User: The target is a bacterial HIT domain-containing protein.

Target sequence: MKDCIFCRIIKGEIPKQFDFESDVLVVFPDINPSADIHLLIVPKQHIEAIESIEKEHARLLFEVYQTVSSLVAKNNLKDNFYRVVVNGGKAQHVPHLHFHLLGGQWKKMV

Starting nanobody, numbered sequentially: QVQLQESGGGLVQAGGSLRLSCAASGSDYPIYSWGWYRQAPGKQREFVAISYGGGGFLAGSVKGRFTISRDNAKNTVYLQMNSLEPEDTAVYYCNVMTRRGSYWGQGTQVTVSA

Modelled complex:
């Protein structure tokens, strides 16, 4: 049983407009951006961390990186700088697996 | 075991201001999310404001009138409520989250008279 901030956003208890939504994930801006483009790609399923990934998540992980590809194109990042980051351990502040797309100029490295 | 102490509620005339405080104690894990929710009589609890990841986000109905802030050294979150309207009348609940769970305060009554 999980009550985390991203689960509340996904369930609509904290209203948020998504930059993209599929049946398995949502995309929305980081609340405190570290770069010109800083989007979070968040699975709808509550998966606690990267080490919690199982074989059943294969479609989800593929969709994460397909979504990254689409966002890179949409934000004109192919010929610019971008990173995809997953924070783990003490670097992970929200205990719900999420992926950062960072692009353009960085304020701080993640 | 996180314990939350809310304060700052009360009765105020429309157009007035109140500042709510919520102090946390007893947490063995860092608090990563601080928030305020409210529940008016006969309504479902609704989101008011949240602070996490170095930023803050407010519900559209209170944007421009309310501000969320925190003092990490005191383990305290604040809700500054300006230009209060009768529609803001509710019990206001503090909520905090750690990696171990979500914790709620007992609530503080805010009543805004016409």

Expert: Every structure and binding effect discussed here is a prediction rather than a measurement.

User: What happens if the nanobody's Gly55 goes to Leu and Gly56 to Thr? Both sit in CDR2 and graze the target's Ile31, with Gly55 also near Asn32.

Expert: The pair is expected to hurt binding badly. No reliable complex emerges, so the starting design remains the template, the base for further mutations. The loop may lack room for two branched side chains.

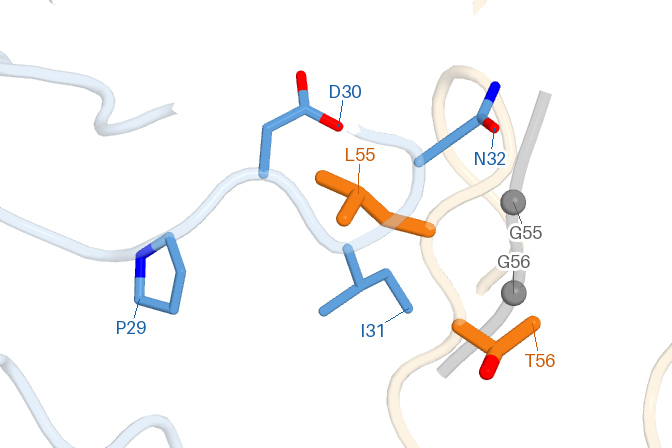
Gly55 to Leu and Gly56 to Thr near target Pro29, Asp30, Ile31 and Asn32, with old side chains gray, new ones orange and target residues blue. Here and below, any dashes link polar atoms that lie close in one sampled model; the description keeps to bonds found in a majority of the models.

User: How about Tyr32 to Lys with Tyr52 to Asn? In CDR1, Tyr32 rests on the target's Ile5, Val94 and Pro95; in CDR2, Tyr52 covers Ile5, Phe6 and Ile31.

Expert: These mutations are expected to hurt greatly. The mutant has no trustworthy placement. Polar side chains probably make poor substitutes for rings on this nonpolar surface, though neither mutation can be blamed alone.

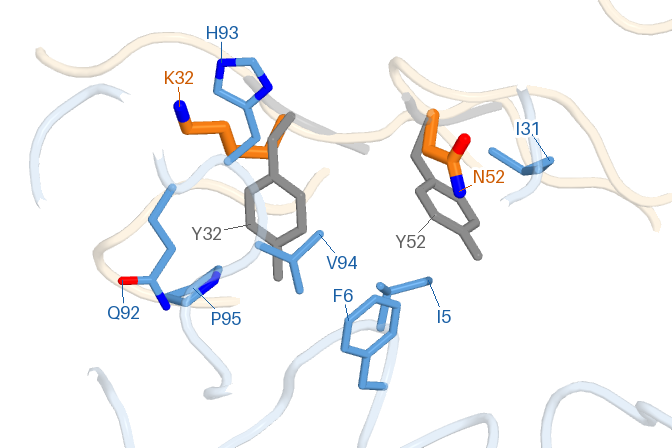
Tyr32 to Lys and Tyr52 to Asn, overlaid on the template's pose near target Ile5, Phe6, Ile31, Val94 and Pro95.

User: And Ile50 to Val with Tyr52 to Leu? Ile50, also in CDR2, shares the target's Ile5 with Tyr52.

Expert: Predicted binding is about unchanged, and the template stays. Val50 only skims Ile5, while Leu52 keeps Ile5 and Ile31 but gives up Phe6. A sizeable hydrophobic side chain seems sufficient at 52, at least alongside Val50.

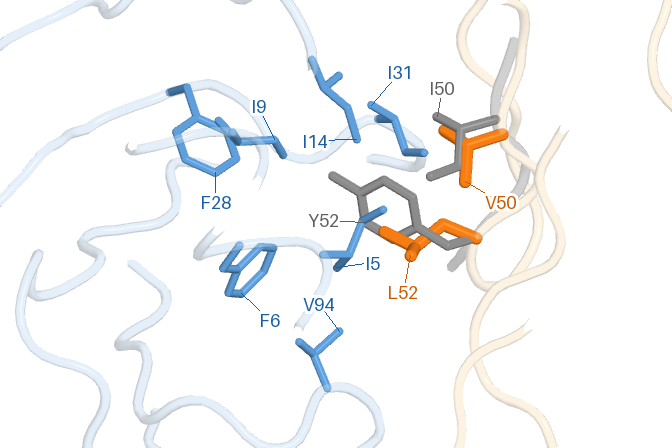
Ile50 to Val and Tyr52 to Leu among target Ile5, Phe6, Ile14 and Ile31.

User: Consider Tyr52 to Thr with Ser102 to Gly. Besides Tyr52's hydrophobic contacts, this involves Ser102 in CDR3, which hydrogen-bonds to the target's Asp3 and Arg8.

Expert: Expect this combination to hurt a lot. Thr52 hardly reaches Ile5 and Ile31, and Gly102 makes neither hydrogen bond. The binder's Ile50 picks up Ile14, but its framework Arg45 loses a salt bridge to Glu13. Reduced packing, lost polar bonds or both could be responsible.

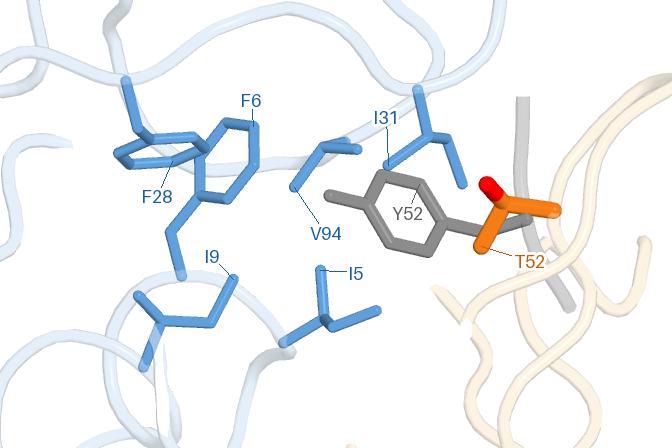
Tyr52 to Thr beside target Ile5, Phe6 and Ile31.

User: What does Gly55 to Asp do, at the edge of the target's Ile31 and Asn32?

Expert: It is expected to hurt plainly. Asp55 touches those residues just as lightly, and the binder's Ile50 gains Ile14, so the contacts don't explain the loss. Perhaps the loop needs glycine's backbone freedom.

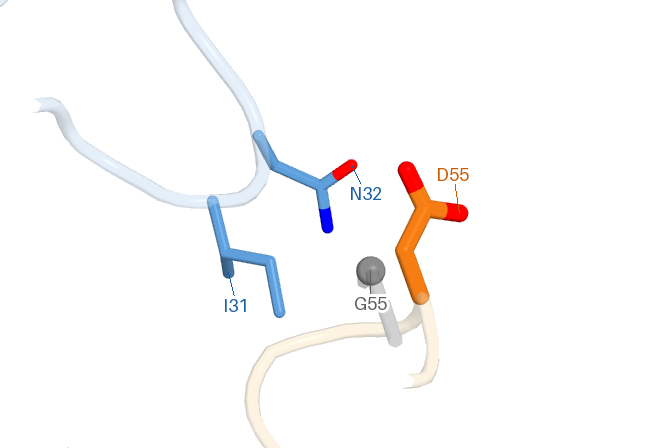
Gly55 to Asp near target Ile31 and Asn32.

User: Take Asn95 to Trp in CDR3, where the asparagine hydrogen-bonds to the target's Arg8.

Expert: That is expected to hurt severely, and no credible binding arrangement remains. Tryptophan lacks the amide oxygen that can accept a bond from arginine, and its bulk may crowd the site.

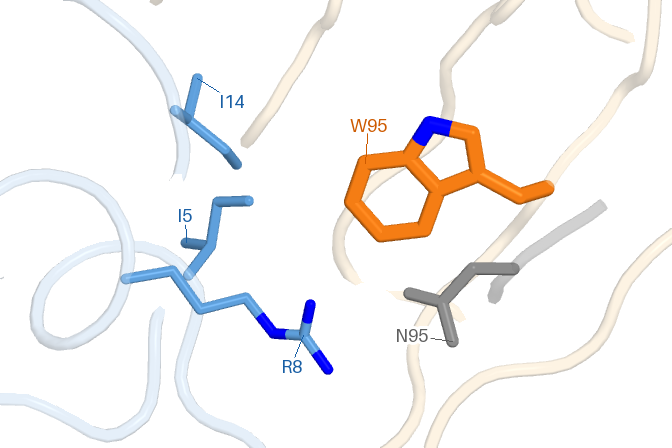
Asn95 to Trp near target Ile5, Arg8 and Ile14.

User: What about Gly55 to Leu alone, where glycine brushes the target's Ile31 and Asn32?

Expert: Even alone, it is expected to hurt heavily. Leu55 does settle against both residues, but the binder's Tyr52 loses Phe6 and its Met97 loses Asp3. As with aspartate, a side chain here may disturb the loop, and the added contact doesn't compensate.

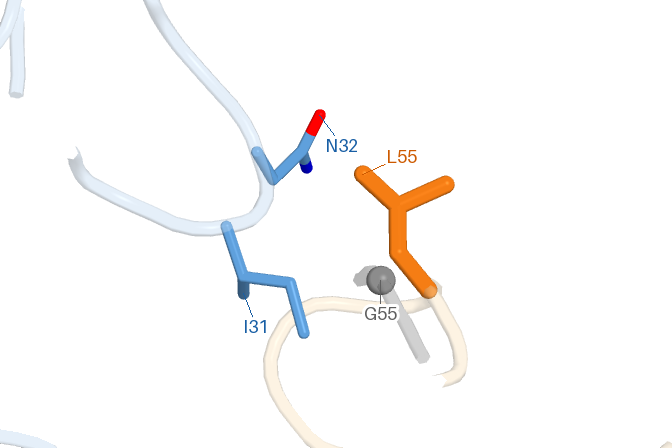
Gly55 to Leu beside target Ile31 and Asn32.

User: How does Tyr32 to Phe fare, given that the tyrosine ring lies on the target's Ile5, Val94 and Pro95?

Expert: This small change is expected to hurt a great deal. The complex cannot be modelled with confidence. Only the hydroxyl is missing, which suggests that it contributes something beyond the ring's packing.

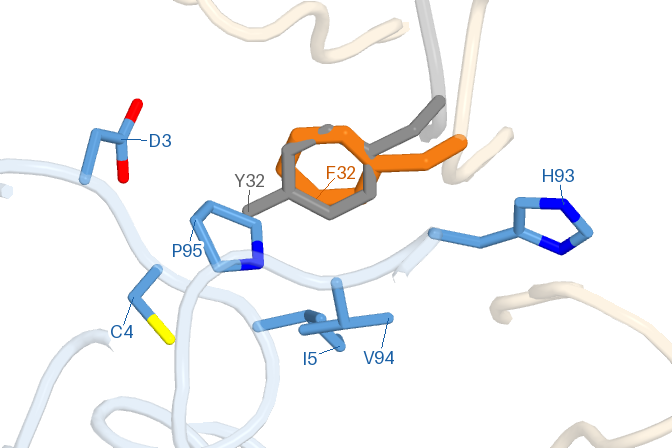
Tyr32 to Phe near target Ile5, His93, Val94 and Pro95.

User: What if Gly53 goes to Thr? This CDR2 glycine lightly touches the target's Ile31 and Asn32.

Expert: The mutation is expected to hurt substantially. Thr53 meets His93 instead, while the binder's Tyr52 lets go of Ile31, and its framework Tyr37 and Arg45 both lose Glu13. Such distant losses suggest that the branched side chain shifts the whole nanobody.

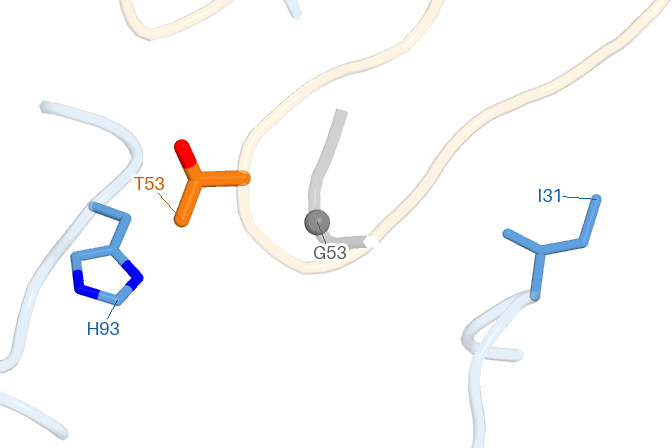
Gly53 to Thr near target Ile31 and His93.

User: And Met97 to Leu? In CDR3, the methionine lies against the target's Asp3, Cys4, Ile5 and Arg8.

Expert: Leucine is expected to hurt considerably. It retains Cys4, Ile5 and Arg8 but not Asp3. The binder's Arg45 also loses its salt bridge to Glu13, and its Arg99 leaves Pro95. Methionine's long, flexible chain probably follows this surface better than a branched one.

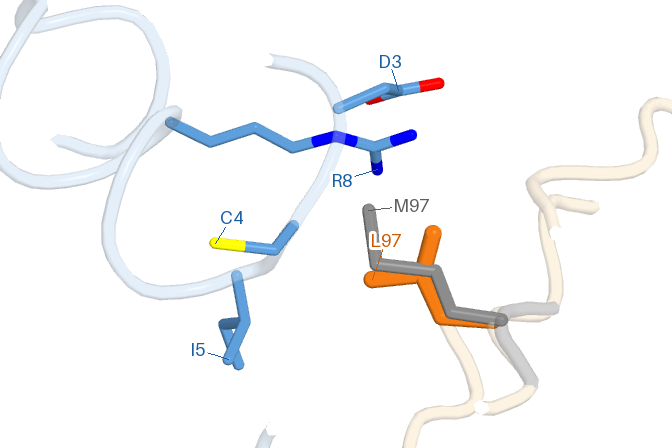
Met97 to Leu among target Asp3, Cys4, Ile5 and Arg8.

User: Suppose Tyr52 goes to Arg and Gly54 to Asn. Tyr52 contacts the target's Ile5, Phe6 and Ile31, while Gly54, in the same loop, just reaches Asn32.

Expert: Together they are expected to hurt sharply, leaving no dependable model of the complex. A charge on the hydrophobic patch could be the cause, as could a less flexible CDR2.

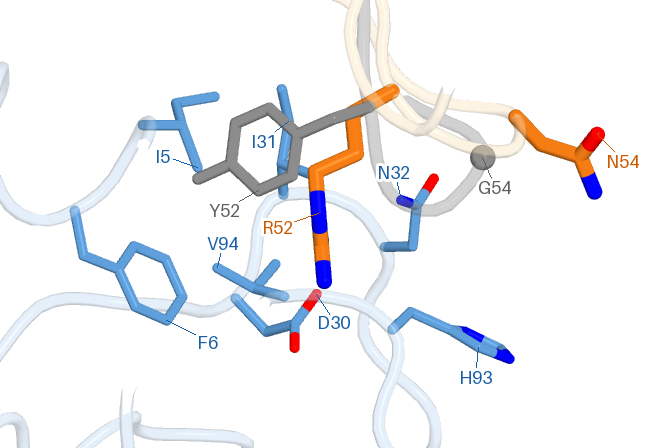
Tyr52 to Arg and Gly54 to Asn near target Ile5, Phe6, Ile31 and Asn32.

User: What comes of Tyr32 to Asp, replacing the ring that covers the target's Ile5, Val94 and Pro95?

Expert: Aspartate is expected to hurt badly. The nanobody finds no convincing position. A short, charged side chain probably can neither cover those nonpolar residues nor reach as far as tyrosine's hydroxyl.

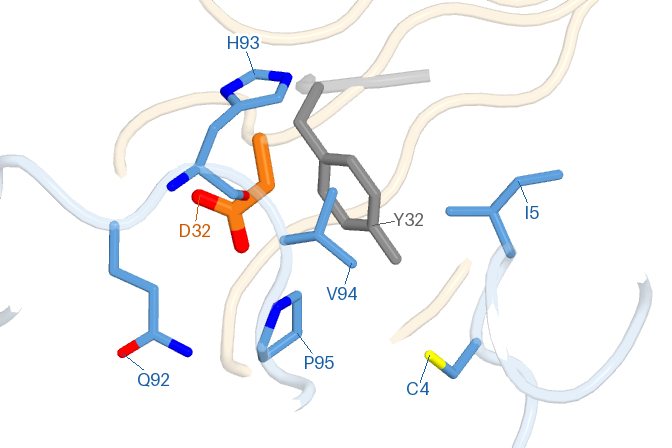
Tyr32 to Asp near target Ile5, His93, Val94 and Pro95.

User: How about Tyr32 to Ser with Gly55 to Ser? The first sits on the target's Ile5, Val94 and Pro95, the second beside Ile31 and Asn32.

Expert: The two serines are expected to hurt greatly, and the bound arrangement is uncertain. Serine offers a hydroxyl at 32, but without tyrosine's reach or surface. Both positions have proved sensitive in other mutants, so either mutation may contribute.

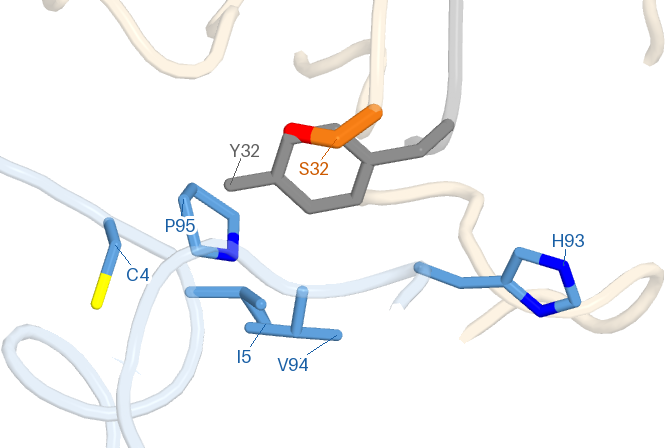
Tyr32 to Ser near target Ile5, Val94 and Pro95.

User: What of Met97 to Val, where methionine spans the target's Asp3, Cys4, Ile5 and Arg8?

Expert: Expect it to hurt severely. This time there is no reliable complex to inspect. Valine is shorter than leucine and also branched, which supports the idea that this position needs length and flexibility as well as hydrophobicity.

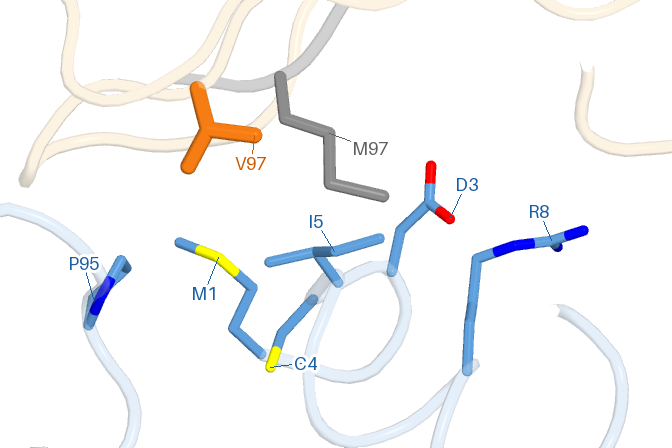
Met97 to Val near target Asp3, Cys4, Ile5 and Arg8.

User: What happens with Gly56 to Ala, where the glycine grazes the target's Ile31?

Expert: Alanine is expected to help plainly, and this mutant becomes the template. Ala56 still only grazes Ile31, while the binder's Ile50 now meets Ile14. That contact also appears in poorer mutants, so it can't be the whole explanation. The methyl group may steady CDR2.

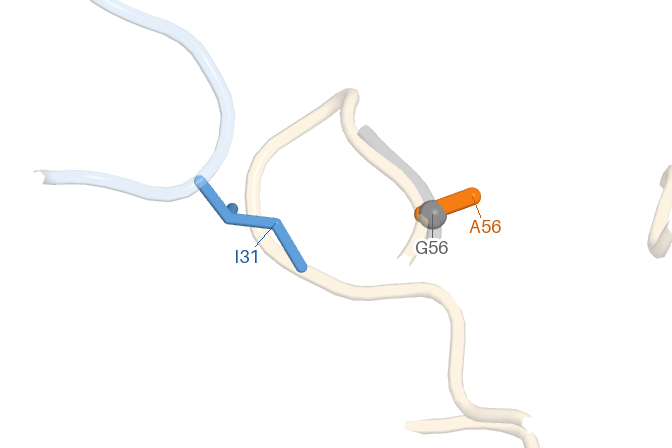
Gly56 to Ala beside target Ile31.

User: On that template, how does Tyr32 to Glu do? The tyrosine still rests on the target's Ile5, Val94 and Pro95.

Expert: Glutamate is expected to hurt a lot. It merely skims His93, Val94 and Pro95 and no longer touches Ile5, while the binder's Ile50 loses Ile14. Given the other substitutions, the position seems to need both tyrosine's ring and its hydroxyl.

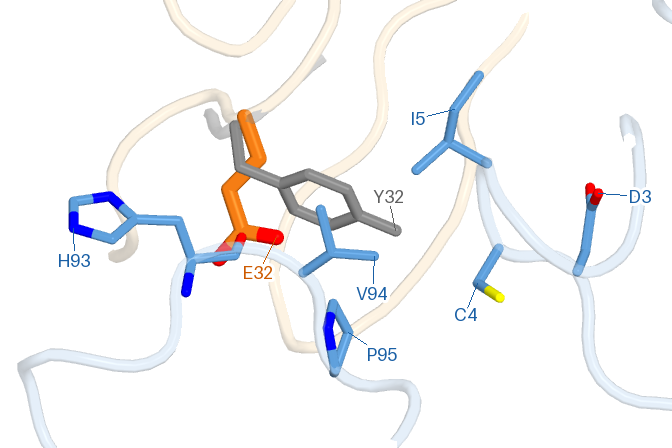
Tyr32 to Glu near target Ile5, His93, Val94 and Pro95.

User: And Gly54 to Ser with Arg99 to Leu? Gly54 is just within reach of the target's Asn32, and Arg99 in CDR3 now brushes Lys2 and Pro95.

Expert: This pair is expected to hurt heavily, so the Ala56 template stays. Ser54 gains a hydrogen bond to Asn32, while Leu99 has no lasting contact with the target. These small changes hardly explain so large a loss, and the two mutations can't be separated.

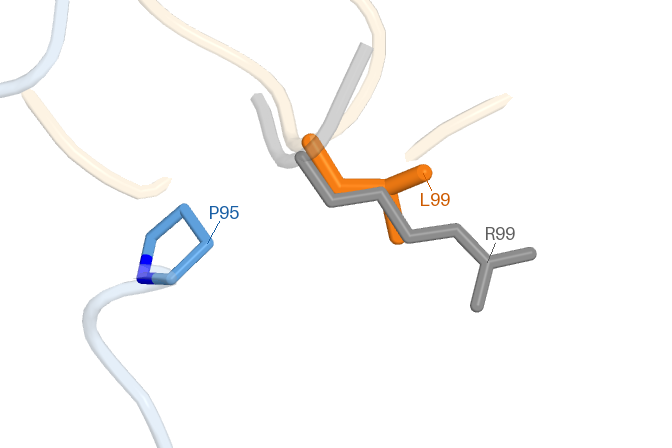
Arg99 to Leu near target Pro95.

User: What about Ser33 to Ala with Phe57 to Ile? Ser33 in CDR1 lightly touches the target's Ile5, and Phe57 in CDR2 lies across Ile14, Pro15 and Lys16.

Expert: The combination is expected to give a clear helping hand to binding, and it becomes the template. Ala33 remains at the edge of Ile5. Ile57 keeps Ile14 and Pro15 and trades Lys16 for Ile31. The binder's Ser102 packs less against Asp3 but keeps its hydrogen bonds. Isoleucine may fit between the target's isoleucines better than a flat ring, and alanine may suit the nonpolar surroundings, but neither earns the credit alone.

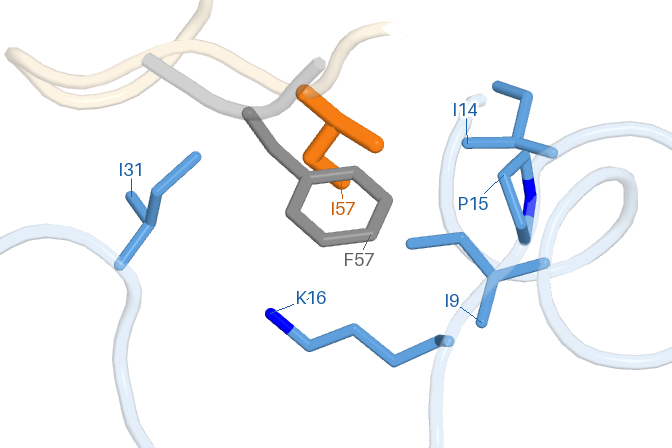
Phe57 to Ile among target Ile14, Pro15, Lys16 and Ile31.

User: Which design comes out best overall?

Expert: The one carrying Ser33 to Ala, Gly56 to Ala and Phe57 to Ile. It is predicted to bind far better than the start, with a confidently modelled interface.

Its sequence: QVQLQESGGGLVQAGGSLRLSCAASGSDYPIYAWGWYRQAPGKQREFVAISYGGGAILAGSVKGRFTISRDNAKNTVYLQMNSLEPEDTAVYYCNVMTRRGSYWGQGTQVTVSA

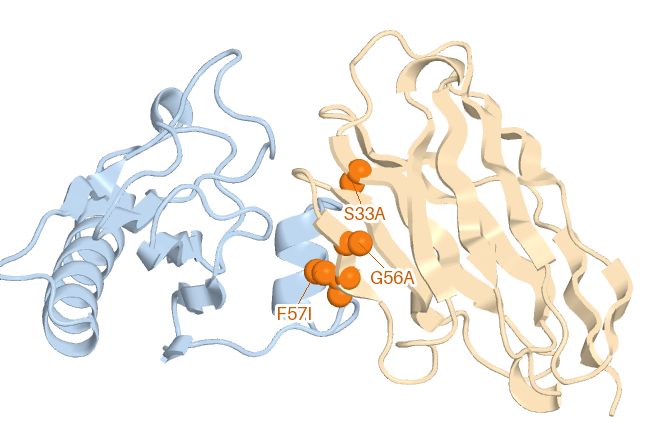
The whole final complex, with the target pale blue, the nanobody pale orange and the side chains that differ from the start as orange spheres.

User: So what does this target want from a binder?

Expert: The predictions favor hydrophobic cover for the target's Ile5 and nearby Phe6, Ile14, Pro15 and Ile31. The binder's Phe47, Ile50, Tyr52 and Ile57 supply it, with Val50 and Leu52 tolerated together. Position 32 calls for tyrosine, which lies on Ile5, Val94 and Pro95 and, in the final model, hydrogen-bonds to Ile5's backbone, a possible reason phenylalanine falls short. Position 97 favors flexible methionine against Cys4, Ile5 and Arg8.

The target's Arg8 takes hydrogen bonds from the binder's Tyr37, Asn95 and Ser102, the last also bonding to Asp3, so those polar groups look worth keeping. Small residues are favored at binder positions 53 to 56: glycine at 53 and 55, probably at 54 too, and alanine at 56. Alanine at 33 is favored in combination with Ile57.

The predictions argue against replacing Tyr32, putting polar or charged residues at 52, branching at 97, bulk at 95, and enlarging the glycines at 53 and 55, even when doing so adds a contact.